The target was a DjlA N-terminal domain-containing co-chaperone protein from a Myxococcales bacterium: MSYSNPLDNLRSVRENEHFVKSNSDALEAMRLRKKAREMGEATGVTDEDLINHLVELGIDVETVRILHLVPMIQVAWANGHIDQEERALIELAAQGRGVNERPKARALLTEMLSRPPTADLCNTALDFCRLVLTAEGDDGSGIENLQELALRVAEAHGGFFGIGAVTDSERRALEQISERLHRK

The starting binder was a nanobody: EVQLVESGGGLVQPGGSLRLSCAASGRTSSILAVGWFRQAPGKGRELVASIAWDGDNTYYPDSVEGRFTISRDNAKRMVYLQMNSLRAEDTAVYYCAALASINSGGFRLYWGQGTQVTVSS

This is the structural model for those sequences.
């Protein structure tokens, strides 16, 4: 009984490989749905499409706190690189947001300071900030403060205190951020 | 509103140590984090250490190579930077900065006036 039909063995292997691949896709979908539920519960955001998109972009409950830093990071990248003063401001804000306590959040921030985040991630982060900062009766002051931090990054550019030195690229980034944060 | 005053700078030989102090006053209960920055001649400001106001979490960039320690005493409203094994490259004006919360989740940044550290043989 040491030998069986080779044709049956080959057919069985092909069927098993297909079955394993289908189950792997299903397991991944369940994992993403679980992450979306955890994010919705942790943040209080009920916009399921936004939460699902954040999860698709790799954001979870540990890394979601970085999204408030995105306006600063967008402005810092507006001239194609992040200079030392811009980086320093973002690092201090990250400390205040508890990023350094969370290894996944720290790693994500390091990546965002090494390469510009995609426009999709930036816009999704701004939409998230808009919803969180206008929820629970907020009068819009959270949005104004977020814009003020982004402006301070633009002003820090170039090492000469930054006052009056905001470039056209930084100004355009600030305008795009403002427009997105005020969408209805 | 938060005011910050640095002290403890001076002239030190390579390999020496200095301890910088940052005295915070005003609405210090709003402080979320404090950082020490330095600005060398001809360069931008660089964060060299930060600490969460209400915890023990600290951050140091690789450039200080474990030679600096930030600490705080919230009862005295003080933040300290202990700098050891100092090198000529550490010569800079050192500033403390505070990130403070304001209404509804916004933040404001406050700076001290700076204190000069010179490492020279």
């Amino acid at each position: 009984m040491s030998y069986s039909n080779p044709l049956d063995n080959l057919r069985s292997v092909r069927e098993n490989e297909h079955f394993v691949k289908s189950n792997s896709d299903a397991l991944e979908a369940m994992r993403l749905r679980k992450k979306a539920r955890e994010m919705g519960e942790a943040t209080g955001v009920t916009d399921e499409d936004l939460i699902n998109h954040l999860v698709e972009l790799g954001i979870d409950v540990e890394t979601v706190r970085i999204l408030h830093l995105v306006p600063m990071i967008q402005v810092a990248w507006a001239n194609g690189h992040i200079d030392q003063e811009e980086r320093a401001l973002i690092e201090l804000a990250a400390q205040g947001r508890g990023v350094n306590e969370r290894p996944k959040a720290r790693a994500l921030l390091t990546e965002m300071l090494s390469r510009p985040p995609t426009a999709d991630l930036c816009n999704t982060a701004l939409d998230f900030c808009r919803l969180v900062l206008t929820a629970e009766g907020d009068d819009g002051s959270g949005i104004e403060n977020l814009q003020e931090l982004a402006l301070r990054v633009a002003e820090a550019h170039g090492g000469f205190f930054g006052i009056g030195a905001v470039t056209d690229s930084e100004r355009r980034a600030l305008e795009q951020i403002s427009e997105r944060l005020h969408r209805k | 509103e938060v005011q910050l005053v640095e002290s403890g700078g001076g002239l030190v030989q390579p390999g020496g140590s200095l301890r910088l102090s940052c005295a915070a006053s005003g609405r210090t209960s709003s402080i979320l984090a404090v950082g020490w920055f330095r600005q060398a001649p001809g360069k931008g400001r660089e964060l060299v250490a930060s600490i969460a106001w209400d915890g023990d979490n600290t951050y140091y960039p690789d450039s200080v190579e474990g030679r600096f320690t930030i600490s705080r005493d919230n009862a005295k409203r003080m933040v300290y930077l202990q700098m050891n094994s100092l090198r000529a490259e550490d010569t800079a004006v050192y500033y403390c900065a505070a990130l403070a919360s304001i209404n509804s989740g916004g933040f404001r940044l406050y700076w001290g006036q700076g204190t000069q550290v010179t490492v020279s043989s």

Residues are numbered sequentially along each chain, without an antibody numbering scheme. Every structure and outcome here reflects how a predictive model saw the interface, and none came from an experiment.

The site was mostly helical. Along the target's stretch from Gln84 to Glu101, nonpolar Ala88, Leu92 and Ala93 lay among polar residues such as Glu91, Gln95 and Arg97. The nanobody met this stretch with its framework and all three binding loops, while CDR3 also reached the target's Asn145, Glu148 and Leu149. Each candidate was made from, and compared with, the best design so far, called the incumbent.

## Candidate 1: p.Ala33Ile

The binder's Ala33, in CDR1, rested against the target's Gln95. Swapping it for isoleucine was strongly disfavored by the calculation, and no reliable binding pose emerged. A space that suited a methyl group probably could not hold a bulky, branched side chain.

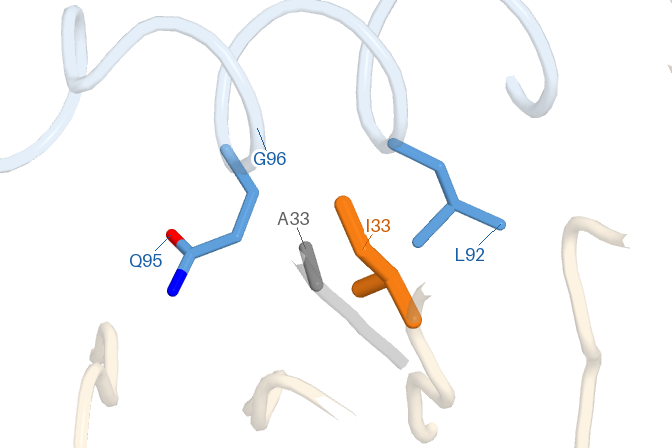
The p.Ala33Ile swap near target Leu92, Gln95 and Gly96, with the old side chain gray, the new one orange and target residues blue. Each close-up shows one of several predicted models, with close polar atoms joined by dashes; the description keeps to bonds found in a majority of the models.

## Candidate 2: p.Ala97Ile

At the base of CDR3, the binder's Ala97 only grazed target Leu92. The isoleucine variant scored below the incumbent and could not be placed with confidence. Isoleucine suits leucine chemically, so lack of room is the likelier explanation.

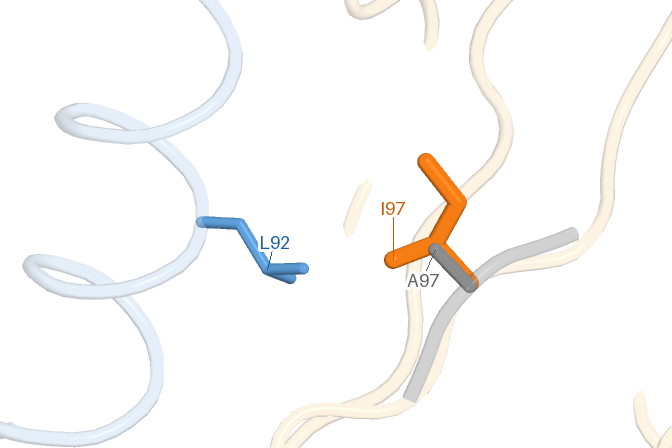
The p.Ala97Ile variant laid onto the earlier design's pose, beside target Leu92.

## Candidate 3: p.Ser50Asn

Ser50, in the binder's CDR2, lay against target Gln95 and hydrogen-bonded to it. With asparagine, the candidate scored level with the incumbent and was not kept. Asn50 preserved both interactions and added a hydrogen bond to the backbone of target Glu91. The cost of fitting a larger polar group may have offset that bond.

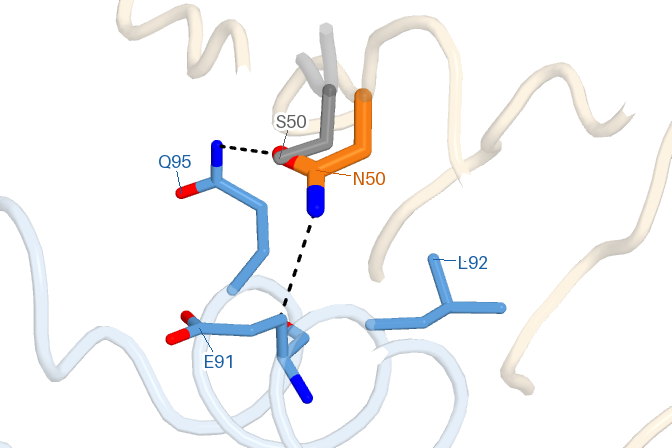
The p.Ser50Asn swap with target Glu91, Leu92 and Gln95.

## Candidate 4: p.Ala52Thr

The CDR2 residue Ala52 made only light contact with target Gln95. Threonine brought a predicted loss. It pressed more closely on Gln95, but the binder's Asn57 lost a hydrogen bond to that same glutamine. Branching next to the backbone may have disturbed the polar arrangement there.

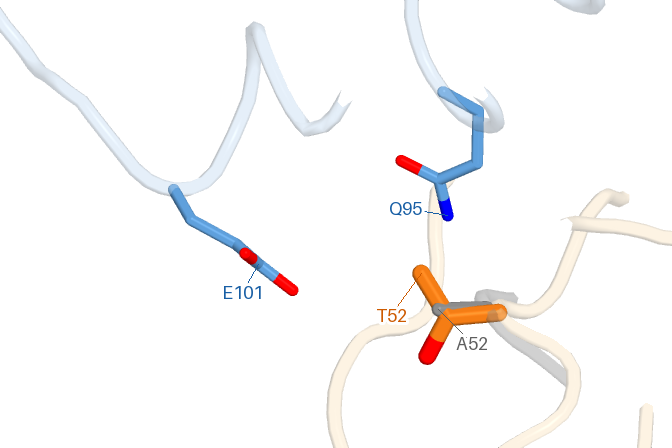
The p.Ala52Thr swap with target Gln95 and Glu101.

## Candidate 5: p.Ser50Asp

This swap put aspartate in place of the binder's Ser50, the hydrogen-bond partner of target Gln95. The calculation disfavored it. Asp50 still touched and bonded to Gln95, but the binder's Tyr59 no longer rested on target Glu91. A negative charge so near that glutamate was plausibly unwelcome.

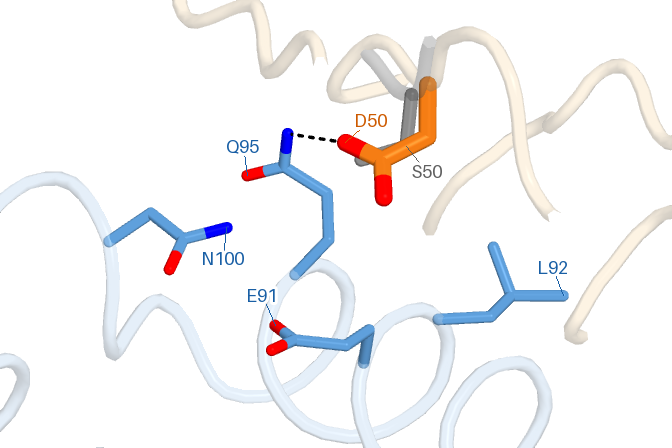
The p.Ser50Asp swap with target Glu91, Leu92, Gln95 and Asn100.

## Candidate 6: p.Gly35Thr

Gly35, at the end of the binder's CDR1, just brushed target Leu92. The threonine candidate scored far below the incumbent, with no trustworthy pose. Because glycine has no side chain, it may have left the very space that Leu92 needed.

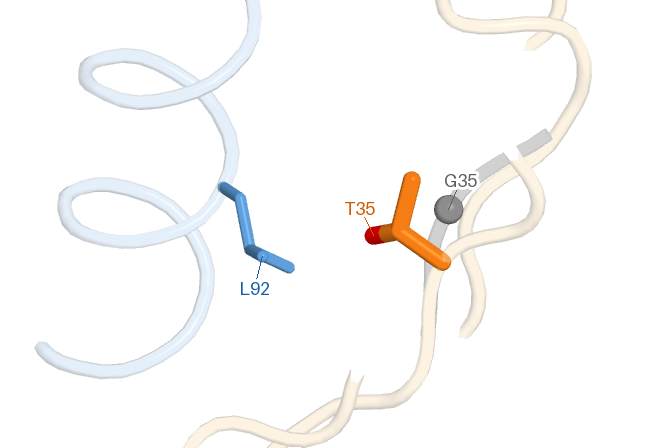
The p.Gly35Thr swap beside target Leu92.

## Candidate 7: p.Leu109Ile

In CDR3, the binder's Leu109 made marginal contact with target Leu89 and Leu92. Isoleucine gave a predicted gain, and this candidate became the incumbent. Ile109 packed against both leucines. The two isomers have the same size and similar greasiness, so the benefit probably came from a shape that better matched this nonpolar surface.

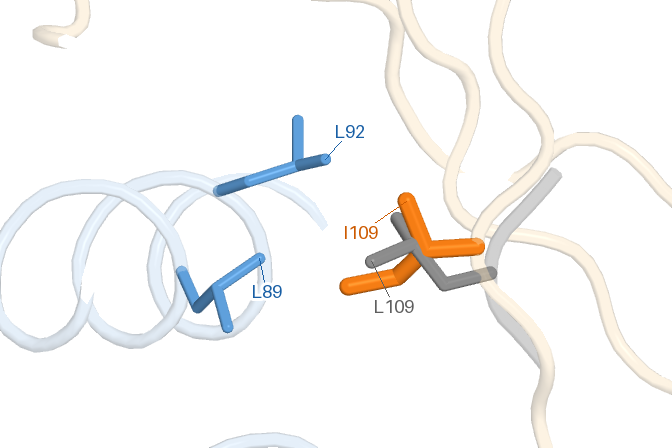
The p.Leu109Ile swap with target Leu89 and Leu92.

## Candidate 8: p.Gly105Leu

Gly105, also in CDR3, barely reached target Ser141 and Asn145. The calculation favored leucine, which was carried forward alongside Ile109.

Leu105 settled against target His68, Cys129, Val132 and Leu133, and made a backbone hydrogen bond to target Arg97. Elsewhere, the binder's Arg45 gained a backbone hydrogen bond to target Glu85, its Ser104 bonded to Glu136 and its Phe107 reached Met72, while its Tyr59 lost contact with target Arg106. Covering a largely hydrophobic patch probably helped, although the loop's rearrangement may have contributed.

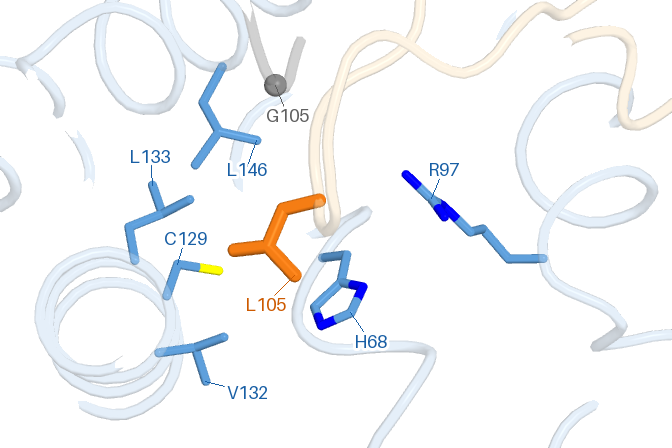
The p.Gly105Leu swap, with the old binder laid onto the new pose, among target His68, Arg97, Cys129, Val132, Leu133 and Leu146.

## Candidate 9: p.Ala52Asn

The binder's Ala52, still only skimming target Gln95, was changed to asparagine. The calculation was essentially indifferent, so alanine stayed. Asn52 formed a hydrogen bond to target Glu101, perhaps worth little where water competes for both partners. Its tolerance suggested that threonine's trouble had been shape more than size.

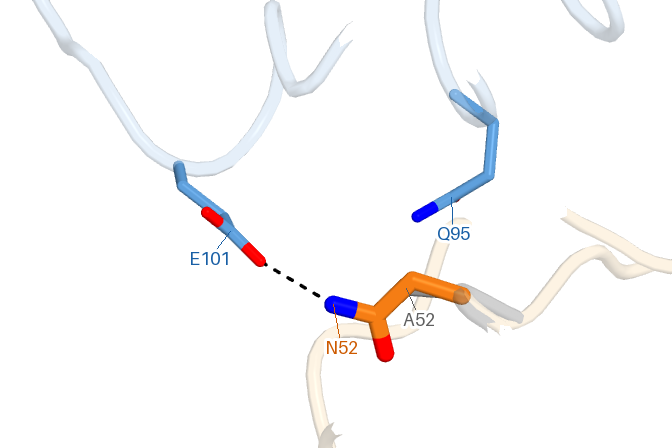
The p.Ala52Asn swap with target Gln95 and Glu101.

## Candidate 10: p.Ser50Asn

Asparagine again replaced the binder's Ser50 against target Gln95, now in a design carrying Leu105 and Ile109. This time it scored below the incumbent. Asn50 made the same local contacts as before, but the binder's Arg45 let go of target Glu85, and its Leu105 lost the backbone bond to Arg97. The larger side chain may have shifted the pose, and its effect appeared to depend on the rest of the binder.

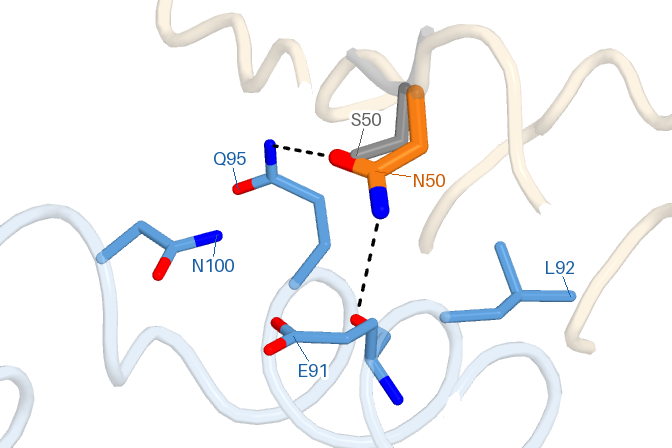
The p.Ser50Asn swap with target Glu91, Leu92, Gln95 and Asn100.

## Candidate 11: p.Thr58Ile

Thr58, in the binder's CDR2, lay at the fringe of target Gln95. Isoleucine produced neither a clear predicted gain nor a loss, and was not adopted. Ile58 remained just as peripheral, which probably explains the tie. The binder's Leu32 gained packing and its Asn103 a backbone hydrogen bond, both with target Arg97, without evident benefit.

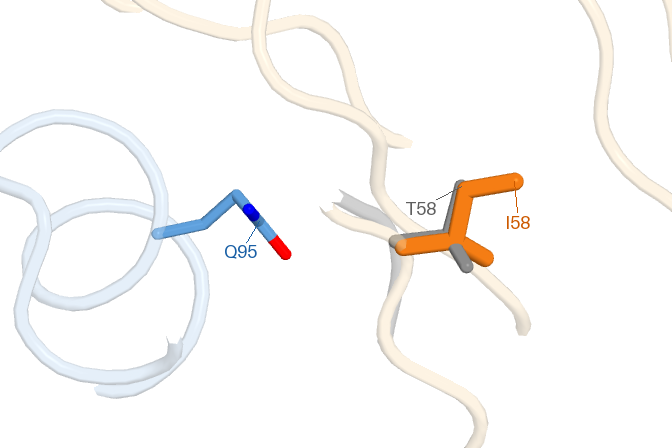
The p.Thr58Ile swap near target Gln95.

## Candidate 12: p.Ser50Arg

Arginine was next to replace the binder's Ser50 at its contact with target Gln95. A large predicted loss followed, and the model found no convincing pose. Although a positive charge might seem to complement nearby target Glu91, arginine was probably much too long for this space.

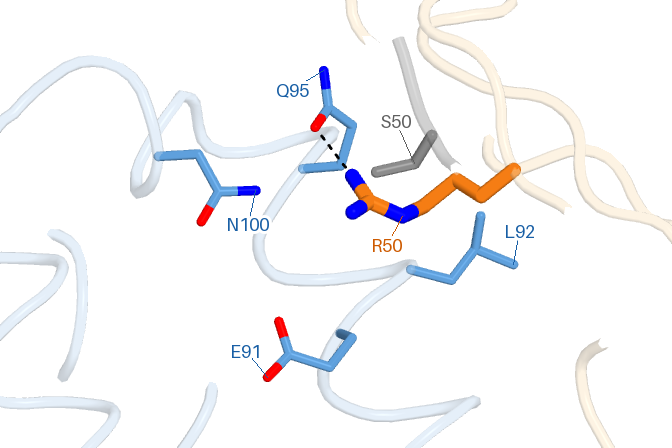
The p.Ser50Arg swap with target Glu91, Leu92, Gln95 and Asn100.

## Candidate 13: p.Leu99Phe

In the incumbent, the CDR3 residue Leu99 lay across target Leu92, Ala93 and Gly96. The phenylalanine candidate scored above it and took its place.

Phe99 kept those contacts and extended to target Arg97, while the binder's Ile109 gained contact with target Leu149. Small alanine and glycine residues leave a shallow hollow on a helix, which a broad ring could plausibly cover well. The binder's Arg45 lost its hold on target Glu85, and its Leu105 lost the backbone bond to Arg97. Those losses had also appeared in candidate 10, so they alone did not decide an outcome.

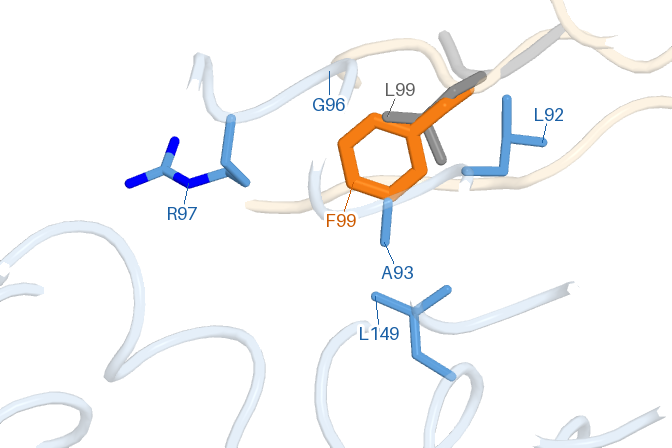
The p.Leu99Phe swap with target Leu92, Ala93, Gly96, Arg97 and Leu149.

## Candidate 14: p.Phe107Ile

The ring of the binder's Phe107, in CDR3, sat against target His68, Arg97 and Leu149. Isoleucine was heavily disfavored. Of those partners, Ile107 kept only Leu149, though it added a backbone hydrogen bond to target Asn145. Hydrophobicity alone seemed insufficient, as histidine and arginine both pack well against a flat aromatic face.

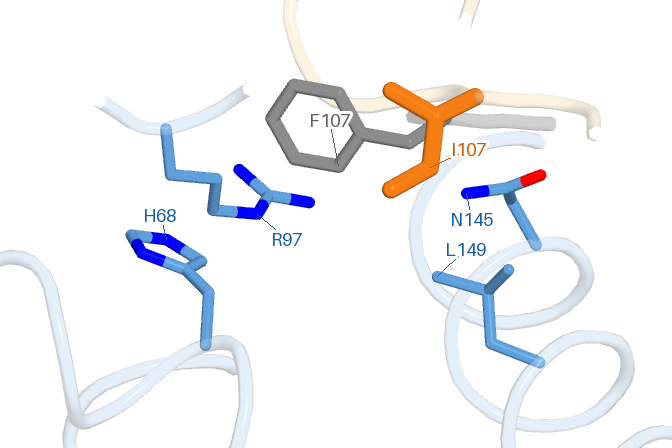
The p.Phe107Ile swap with target His68, Arg97, Asn145 and Leu149.

## Candidate 15: p.Tyr59His

By this stage the binder's Tyr59, in CDR2, only skirted target Glu91, Gln95 and Asn100. Histidine left the prediction about where it was, and tyrosine was retained. His59 brushed the same residues plus target Arg106, and the binder's Arg45 again rested on target Glu85. Neither ring seemed engaged enough to matter much.

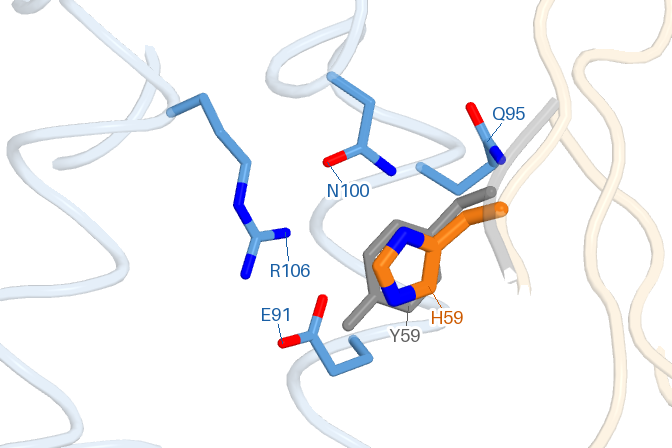
The p.Tyr59His swap with target Glu91, Gln95, Asn100 and Arg106.

## Candidate 16: p.Phe99Val

Valine replaced the binder's Phe99, which spanned target Leu92, Ala93, Gly96 and Arg97. The result was a predicted loss. Val99 reached only Leu92, and the binder's Phe107 and Ile109 lost contact with target Arg97 and Leu149, respectively. New contacts with target Leu69, Glu85 and the Asn100 backbone did not compensate. Valine, leucine and phenylalanine together suggested that this position rewarded broad nonpolar coverage.

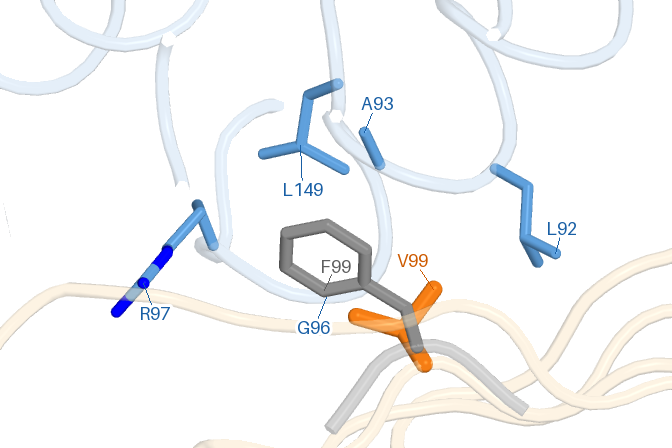
The p.Phe99Val swap with target Leu92, Ala93, Gly96, Arg97 and Leu149.

## Candidate 17: p.Phe107Trp

The binder's Phe107, nestled against target His68, Arg97 and Leu149, became tryptophan. The two designs scored about alike, so phenylalanine stayed. Trp107 kept all of those partners and made a backbone hydrogen bond to target Asn145. The binder's Asn57 bonded to the backbone of target Asn100, while its Ile109 left Leu149. Since isoleucine had also bonded to Asn145, the aromatic ring was probably what preserved the fit.

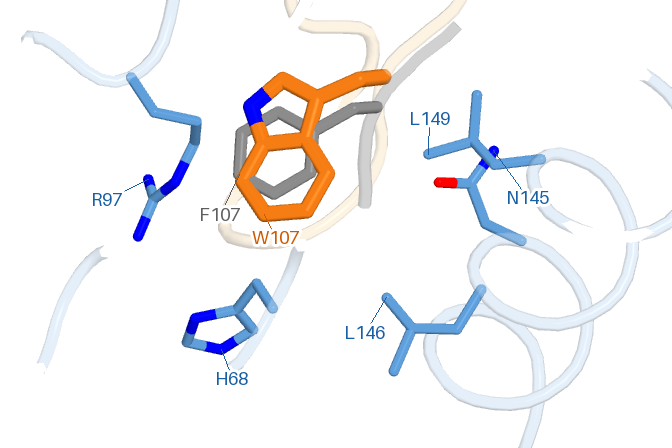
The p.Phe107Trp swap with target His68, Arg97, Asn145, Leu146 and Leu149.

## Candidate 18: p.Ser104Glu

Ser104, in the binder's CDR3, now made only glancing contact with target Glu136. Glutamate made no appreciable difference to the calculation and was not carried forward. Glu104 stayed at the edge of Glu136, probably with enough room and water between them to soften the repulsion of like charges.

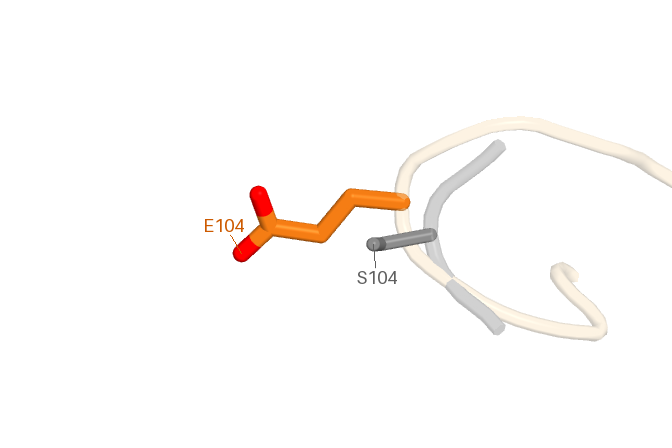
The p.Ser104Glu swap, with no target residue close enough to be drawn.

## The resulting design

The best design overall was candidate 13, which combined p.Leu99Phe, p.Gly105Leu and p.Leu109Ile, all in CDR3. It scored far above the starting nanobody and had a confidently predicted interface.

Its sequence was: EVQLVESGGGLVQPGGSLRLSCAASGRTSSILAVGWFRQAPGKGRELVASIAWDGDNTYYPDSVEGRFTISRDNAKRMVYLQMNSLRAEDTAVYYCAAFASINSLGFRIYWGQGTQVTVSS

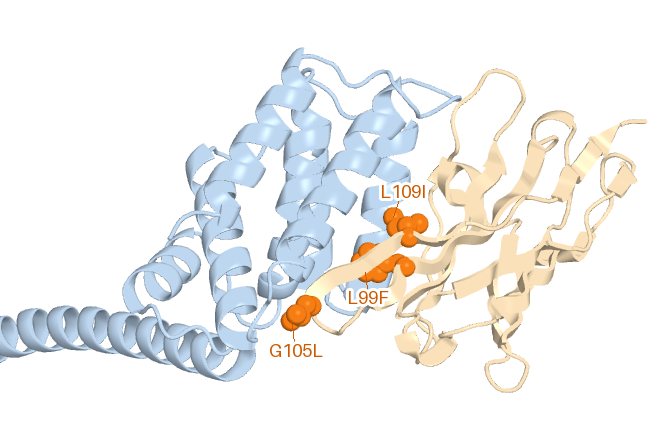
The whole final complex, with the target pale blue, the binder pale orange and the side chains that differ from the start as orange spheres.

## What the predictions favored

The predictions favored well-fitted hydrophobic side chains in the binder's CDR3. Position 99 did best with phenylalanine, covering target Leu92, Ala93, Gly96 and Arg97. Position 107 called for an aromatic ring against His68, Arg97 and Leu149. Leucine suited position 105, ending up on Leu133 and Glu136, and isoleucine suited position 109, ending up on Leu149.

Around the target's Leu92 and Gln95, the calculation preferred small binder residues: Ala33, Gly35, Ala97 and the hydrogen-bonding Ser50. Other modelled contacts were never varied, so their preferences remained untested. These included the binder's Phe37, Leu47 and Trp111 on the target's Ala88 to Leu92 stretch, its Asn57 hydrogen bond to Gln95 and its Arg108 salt bridge to Glu148.

The changes to avoid, by these predictions, were branched bulk at binder positions 33, 35, 52 and 97, larger or charged residues at 50, and smaller aliphatic residues in place of the rings at 99 and 107. Swaps at the peripheral positions 58, 59 and 104 mattered little, and an extra hydrogen bond was not enough by itself to bring a predicted gain.